The starting design is a nanobody set against a YlxR domain-containing protein from Bacillota.

Target sequence: MENKSGQGKEKRIPERQCLGCNRHRPKREMLRVVRGPDGSISLDFTGKKSGRGAYVCPERKCLQKARKSRRIENNLGCSIPEQVYDEMESELQAYEDRGTGNERAE

Starting nanobody: QVQLQESGGGLVQPGGSLRLSCTASESISGLIIMGWYRQISGKERELVARIYIYSGSTDYSDSVKGRFTITRDNTKNTVYLQMNSLKRGDTAVYYCNARSLGRGGLQEIWGQGTQVTVSS

Residues are numbered sequentially along each chain, not by an antibody scheme. The nanobody's CDR2 loop lies across target Arg25, Pro26 and Glu29, with charged partners on either side, while CDR3 reaches target Phe45, Pro58 and Tyr95. All structures and binding changes here come from computation, not the lab. Each step edits the running best, which stays unchanged unless an edit is carried forward. Residues belong to the binder unless marked as the target's.

Tyr52 in CDR2 packs against target Arg25 and Glu29 and hydrogen-bonds to that arginine. Is the Tyr52Phe variant predicted to hold the target more tightly?

Result: Seemingly not; its grip stays similar. Phenylalanine keeps the packing without the hydrogen bond, suggesting that the ring matters more than the hydroxyl.

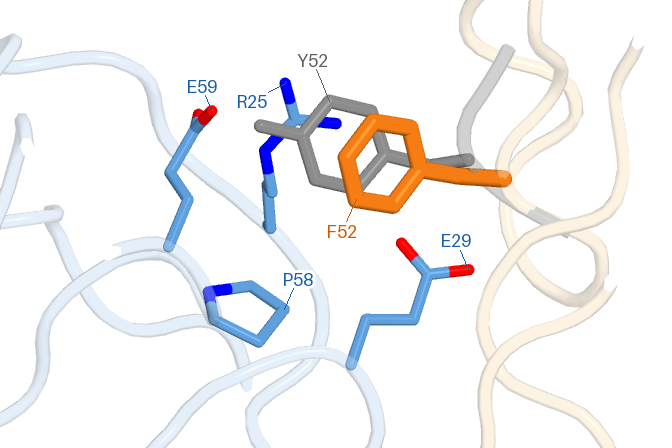
Tyr52Phe beside target Arg25 and Glu29, with the old side chain gray, the new one orange and target residues blue. Throughout, dashed lines are the polar contacts of just the one model drawn; the description keeps to bonds found in a majority of the models.

In CDR2, Ser55 rests on target Pro26 and bonds to target Glu29 through side chain and backbone; Thr58 has no steady contact. How does Ser55Gly+Thr58Ile stack up against the running best?

Result: Ahead of it in predicted binding, and both edits are carried forward. Gly55 keeps the backbone bond, while Ile58 makes no lasting contact. The pose shifts: Ile32 meets target Pro58, and Tyr54 and Ser57 hydrogen-bond to target Arg28 and Arg25, respectively. Reseating may explain the gain, but neither edit can be credited alone.

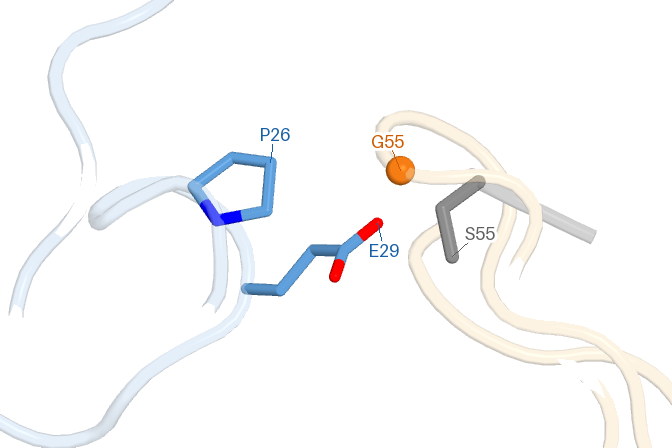
Ser55Gly with target Pro26 and Glu29.

Gly55 now touches target Glu29 through a backbone hydrogen bond. Is Gly55Leu a weaker or stronger partner?

Result: Much weaker, the prediction suggests, with no reliable pose. Leucine probably needs more room than this turn offers.

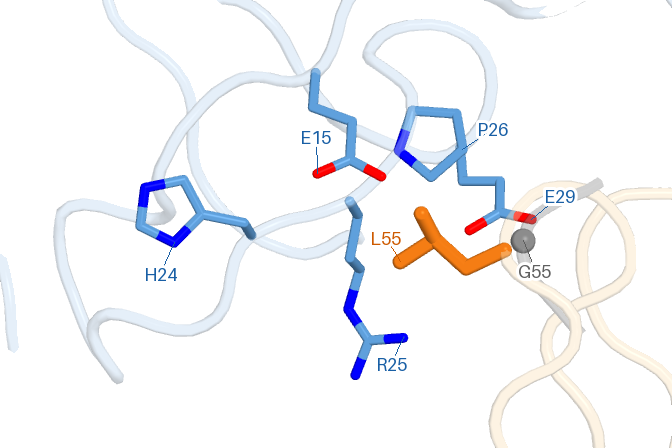
Gly55Leu overlaid on the earlier pose, near target Pro26 and Glu29.

Gly55Thr puts a smaller, polar side chain at the same contact with target Glu29. What is the predicted outcome?

Result: Severely impaired binding, and an uncertain placement. Threonine branches next to the backbone, which may strain a turn that accepts glycine or serine.

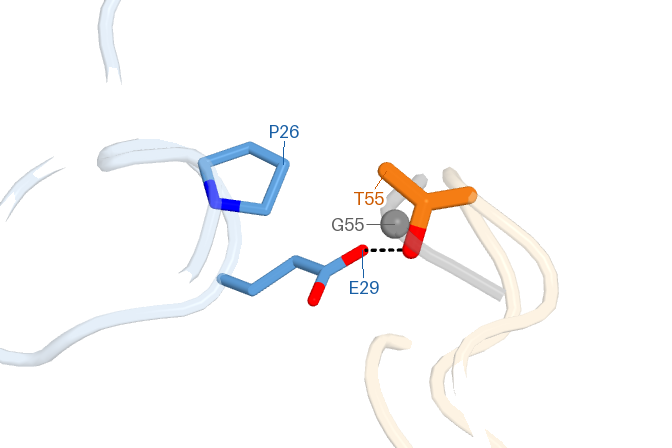
Gly55Thr with target Pro26 and Glu29.

Tyr54 in CDR2 lies against target Ile13, Pro26, Arg28 and Glu29, hydrogen-bonding to the last two. Arg103 in CDR3 sits near the like-charged target Lys48. Does Tyr54Arg+Arg103Glu hold on more tightly?

Result: Seemingly not; its predicted grip loosens sharply, and no dependable pose emerges. Trading the ring for a positive charge beside target Arg28 could outweigh any relief near target Lys48, though the edits are not separated.

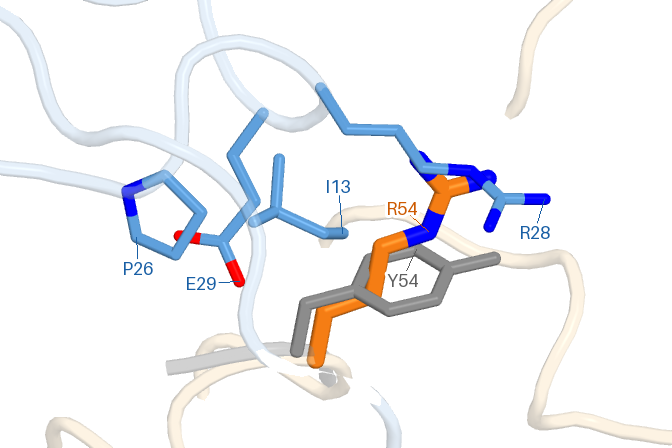
Tyr54Arg overlaid on the earlier pose, with target Ile13, Pro26, Arg28 and Glu29.

Gly105 in CDR3 only brushes target Phe45 and Tyr95. How does Gly105Ile compare with the running best?

Result: Far behind it in modelled binding. Isoleucine just grazes target Tyr95. Leu101 gains packing on target Leu31, but Trp110 loses its contact with target Thr100, so the side chain may be rearranging the loop.

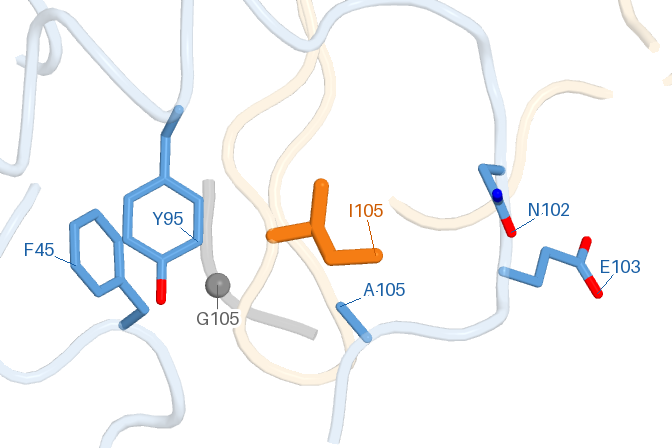
Gly105Ile with target Phe45 and Tyr95.

Tyr54Gly removes the ring that spans target Ile13, Pro26, Arg28 and Glu29. Is this variant a weaker or stronger partner?

Result: Far weaker, it appears from the prediction, which cannot place it with confidence. This lone edit suggests that tyrosine anchors CDR2, although glycine may also loosen the backbone.

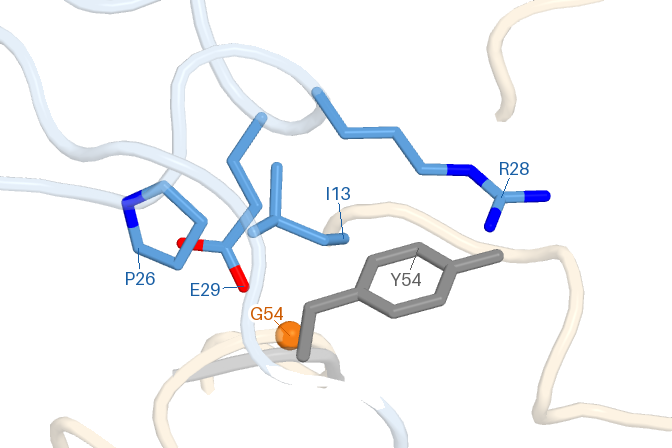
Tyr54Gly overlaid on the earlier pose, with target Ile13, Pro26, Arg28 and Glu29.

Asp59 in CDR2 forms a salt bridge with target Arg23 but also lies near the like-charged target Glu59. How does Asp59Gln affect binding?

Result: Predicted binding is greatly impaired, with no settled pose. Neutral glutamine cannot form the salt bridge, which is probably worth more than the repulsion costs.

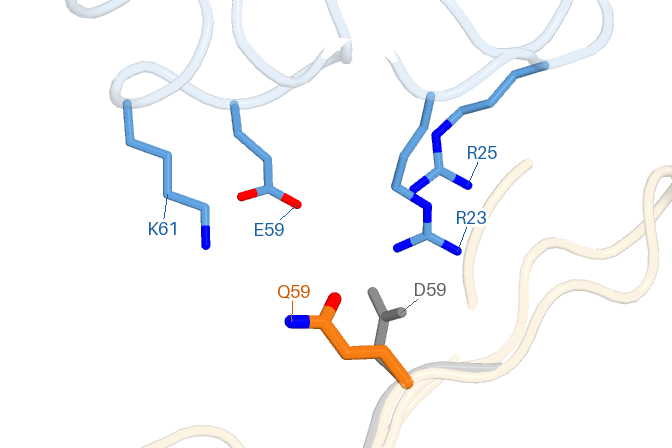
Asp59Gln overlaid on the earlier pose, near target Arg23, Arg25 and Glu59.

Arg50 in CDR2 pairs its charge with target Glu59. Does Arg50Val hold the target more tightly?

Result: Seemingly not; the modelled grip is far looser and the pose unreliable. Short, uncharged valine presumably leaves that glutamate without its partner.

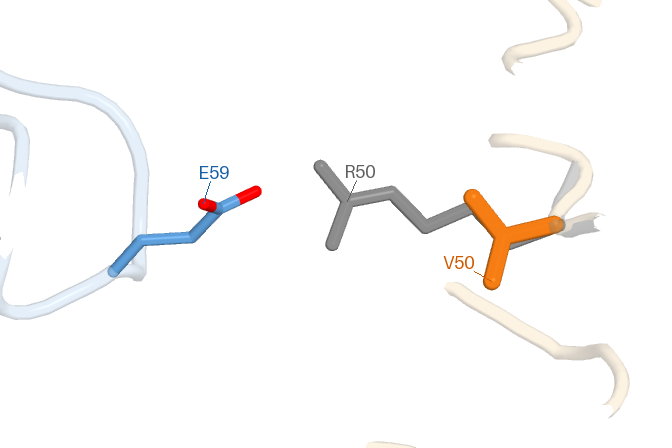
Arg50Val overlaid on the earlier pose, with target Glu59.

In CDR3, Arg99 hydrogen-bonds to the backbone of target Pro58, and Leu106 packs against that proline and target Phe45. Where does Arg99Glu+Leu106Phe stand against the running best?

Result: Far behind in predicted binding, without a trustworthy pose. Glutamate cannot donate that hydrogen bond, and phenylalanine may crowd the site; either could be responsible.

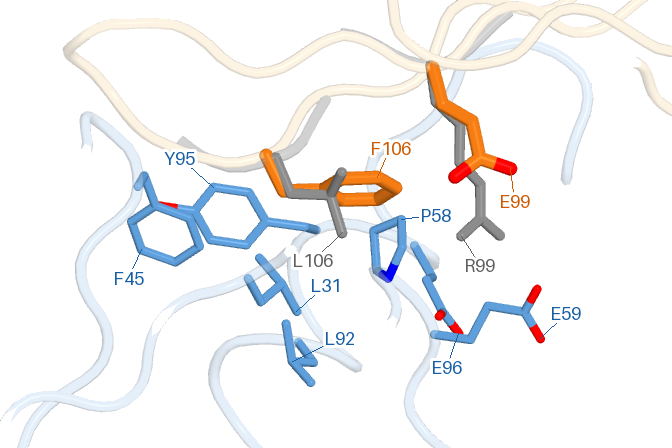
Arg99Glu+Leu106Phe overlaid on the earlier pose, near target Phe45, Pro58 and Glu96.

Gly55, bonded through its backbone to target Glu29, is next replaced by asparagine, a frequent stand-in for glycine in turns. Is Gly55Asn a weaker or stronger partner?

Result: Much weaker by prediction, and no clear pose forms. Taken with leucine and threonine, this suggests little space for anything larger than serine.

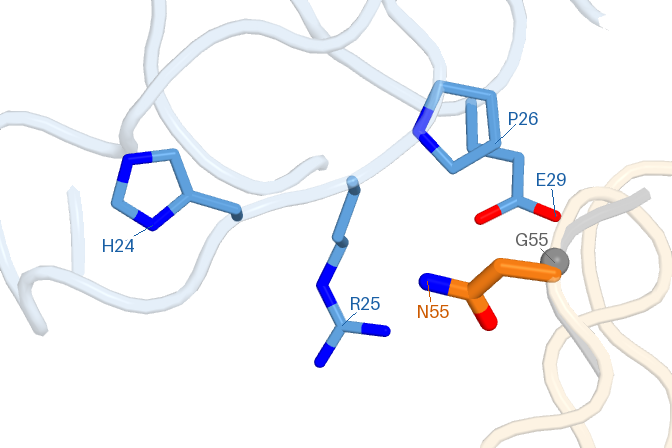
Gly55Asn overlaid on the earlier pose, near target Pro26 and Glu29.

Gly56 in CDR2 skims target Glu29, and Gly102 in CDR3 skims target Phe45 and Thr46. What does Gly56Arg+Gly102Leu do to binding?

Result: Binding is predicted to be heavily impaired, and the placement is uncertain. Either loop may need its glycine's small size or flexibility, but the pair cannot show which.

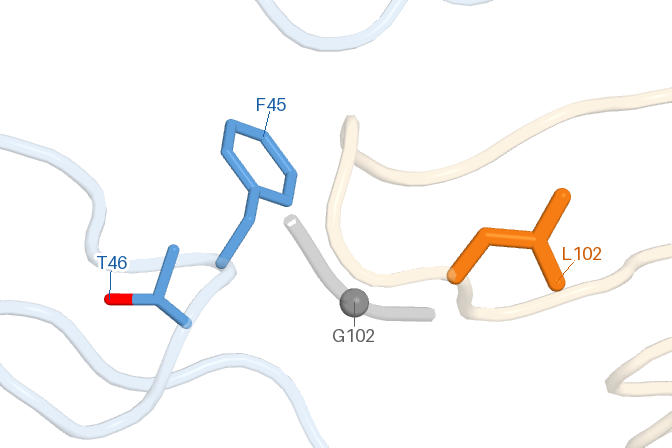
Gly102Leu with target Phe45 and Thr46.

In the running best, Tyr52 packs on target Arg25 and Glu29 and hydrogen-bonds to target Glu59. Does Tyr52Trp hold on more tightly?

Result: Seemingly yes, as modelled, and the edit is carried forward. Tryptophan gives up the hydrogen bond but keeps the packing and extends it to target Pro58. As with phenylalanine, ring surface appears to count for more than the hydroxyl.

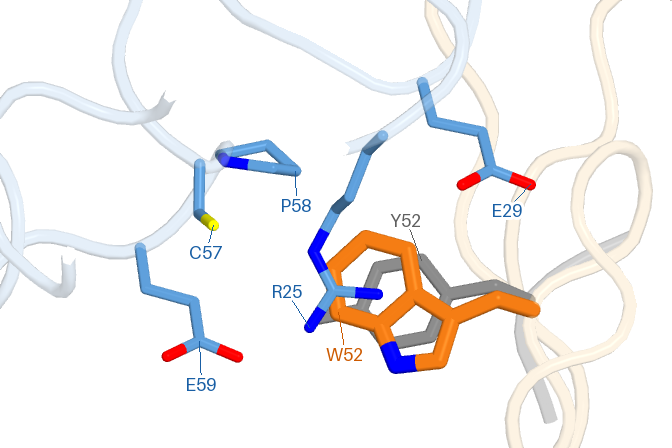
Tyr52Trp with target Arg25, Glu29 and Pro58.

Trp52 now covers target Arg25, Glu29 and Pro58, while Tyr54 still spans target Ile13, Pro26, Arg28 and Glu29. How does Trp52Arg+Tyr54Gly measure up to the running best?

Result: Far behind it in predicted binding, with no firm pose. Both rings are gone, but Tyr54Gly was already very damaging alone, so the arginine's share is unknown.

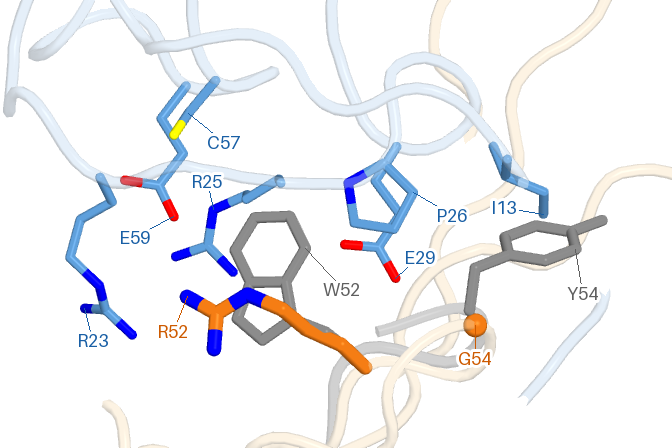
Trp52Arg+Tyr54Gly overlaid on the earlier pose, near target Arg25, Pro26 and Glu29.

With Trp52 in place, Gly55 retains its backbone bond to target Glu29. Is Gly55Asn a weaker or stronger partner in this setting?

Result: Far weaker again in the prediction, and again without a reliable pose. The turn seems just as cramped with tryptophan nearby.

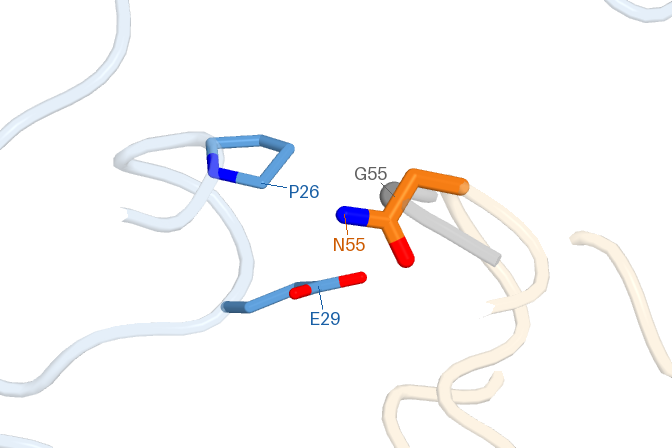
Gly55Asn overlaid on the earlier pose, with target Pro26 and Glu29.

Gly105 still sits at the fringe of target Phe45 and Tyr95. What is the binding outcome of Gly105Glu?

Result: Impaired binding is predicted. Glutamate merely brushes target Phe45, and Leu101 loses its packing there. The charge finds no partner, and the side chain may disturb the loop.

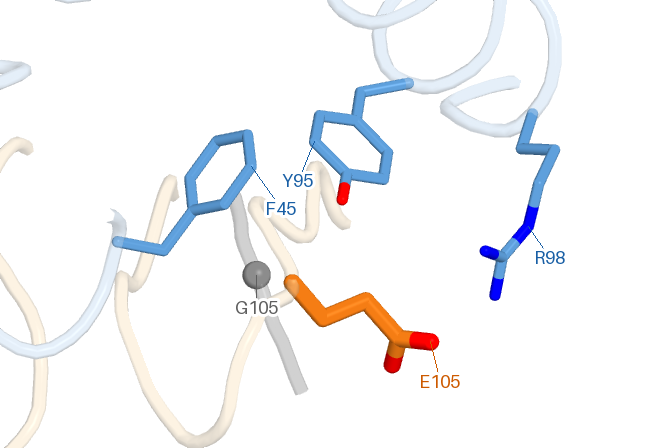
Gly105Glu with target Phe45, Tyr95 and Arg98.

Glu108 in CDR3 makes glancing contact with target Glu96 and Gly99. Does Glu108Val hold the target more tightly?

Result: Seemingly yes, by a large predicted margin, and the edit is carried forward. Valine packs on both residues. Its backbone and that of framework Trp110 hydrogen-bond to the backbone of target Thr100, and Trp110 also packs on target Asn102. Arg99 and Leu106 let go of target Pro58, and Leu101 of target Phe45. Removing an acid near target Glu96 probably helps, as may valine's preference for an extended backbone.

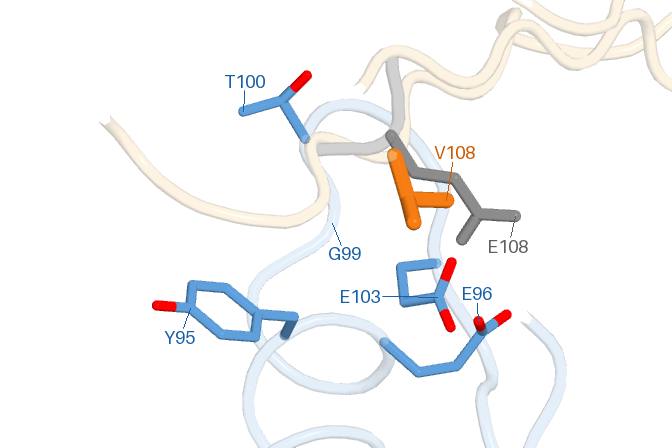
Glu108Val with target Glu96, Gly99 and Thr100.

Gly105 continues to touch target Phe45 and Tyr95 only lightly. How does Gly105Ala stack up against the running best?

Result: Behind it in computed binding. Alanine gains packing on target Tyr95, so the contacts do not explain the loss. Since isoleucine and glutamate also fall short, the loop may need glycine's backbone freedom.

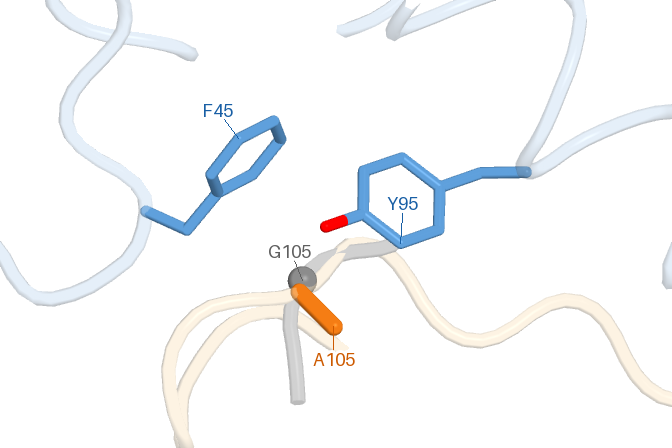
Gly105Ala with target Phe45 and Tyr95.

Tyr54 holds its patch from target Ile13 to Glu29, and Val108 packs on target Glu96 and Gly99 while bonding to target Thr100. Is Tyr54Ala+Val108Asp a weaker or stronger partner?

Result: Much weaker, the modelling suggests. Alanine keeps some packing but loses target Ile13 and the hydrogen bond to target Arg28. Aspartate returns an acid to the vicinity of target Glu96, and the backbone pairing with target Thr100 disappears, although Arg99 and Leu101 regain earlier contacts. Both edits plausibly contribute.

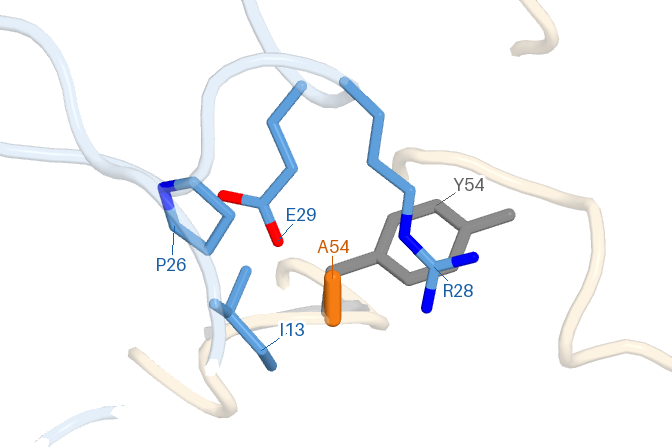
Tyr54Ala with target Ile13, Pro26, Arg28 and Glu29.

The best design overall carries Tyr52Trp+Ser55Gly+Thr58Ile+Glu108Val. It is predicted to bind far better than the start, with a confidently modelled interface.

Final nanobody: QVQLQESGGGLVQPGGSLRLSCTASESISGLIIMGWYRQISGKERELVARIWIYGGSIDYSDSVKGRFTITRDNTKNTVYLQMNSLKRGDTAVYYCNARSLGRGGLQVIWGQGTQVTVSS

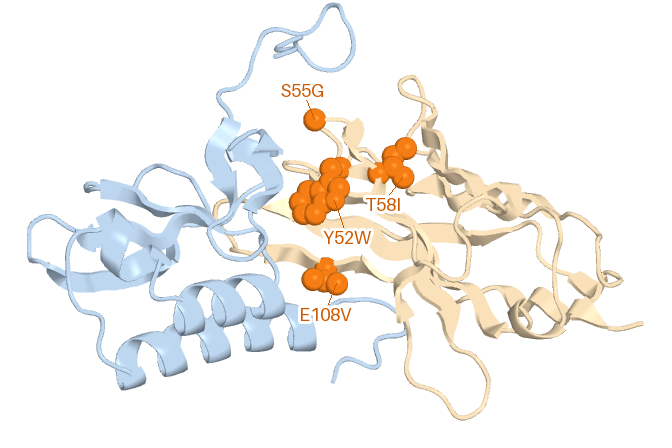
The final complex, with the target pale blue, the binder pale orange and changed side chains as orange spheres.

What does this target want from a binder? The predictions favor aromatic rings around target Arg25, Pro26 and Glu29: tryptophan at binder position 52, reaching target Pro58, and tyrosine at 54, reaching target Ile13 and Arg28. They favor opposite charges on the flanks, with Arg50 facing target Glu59 and Asp59 facing target Arg23. In CDR3 they favor a compact, nonpolar valine at 108, where the binder can pair its backbone with target Thr100. They argue against anything larger than serine at 55, replacing Gly105, removing the ring at 54 or either flanking charge, and placing an acid at 108.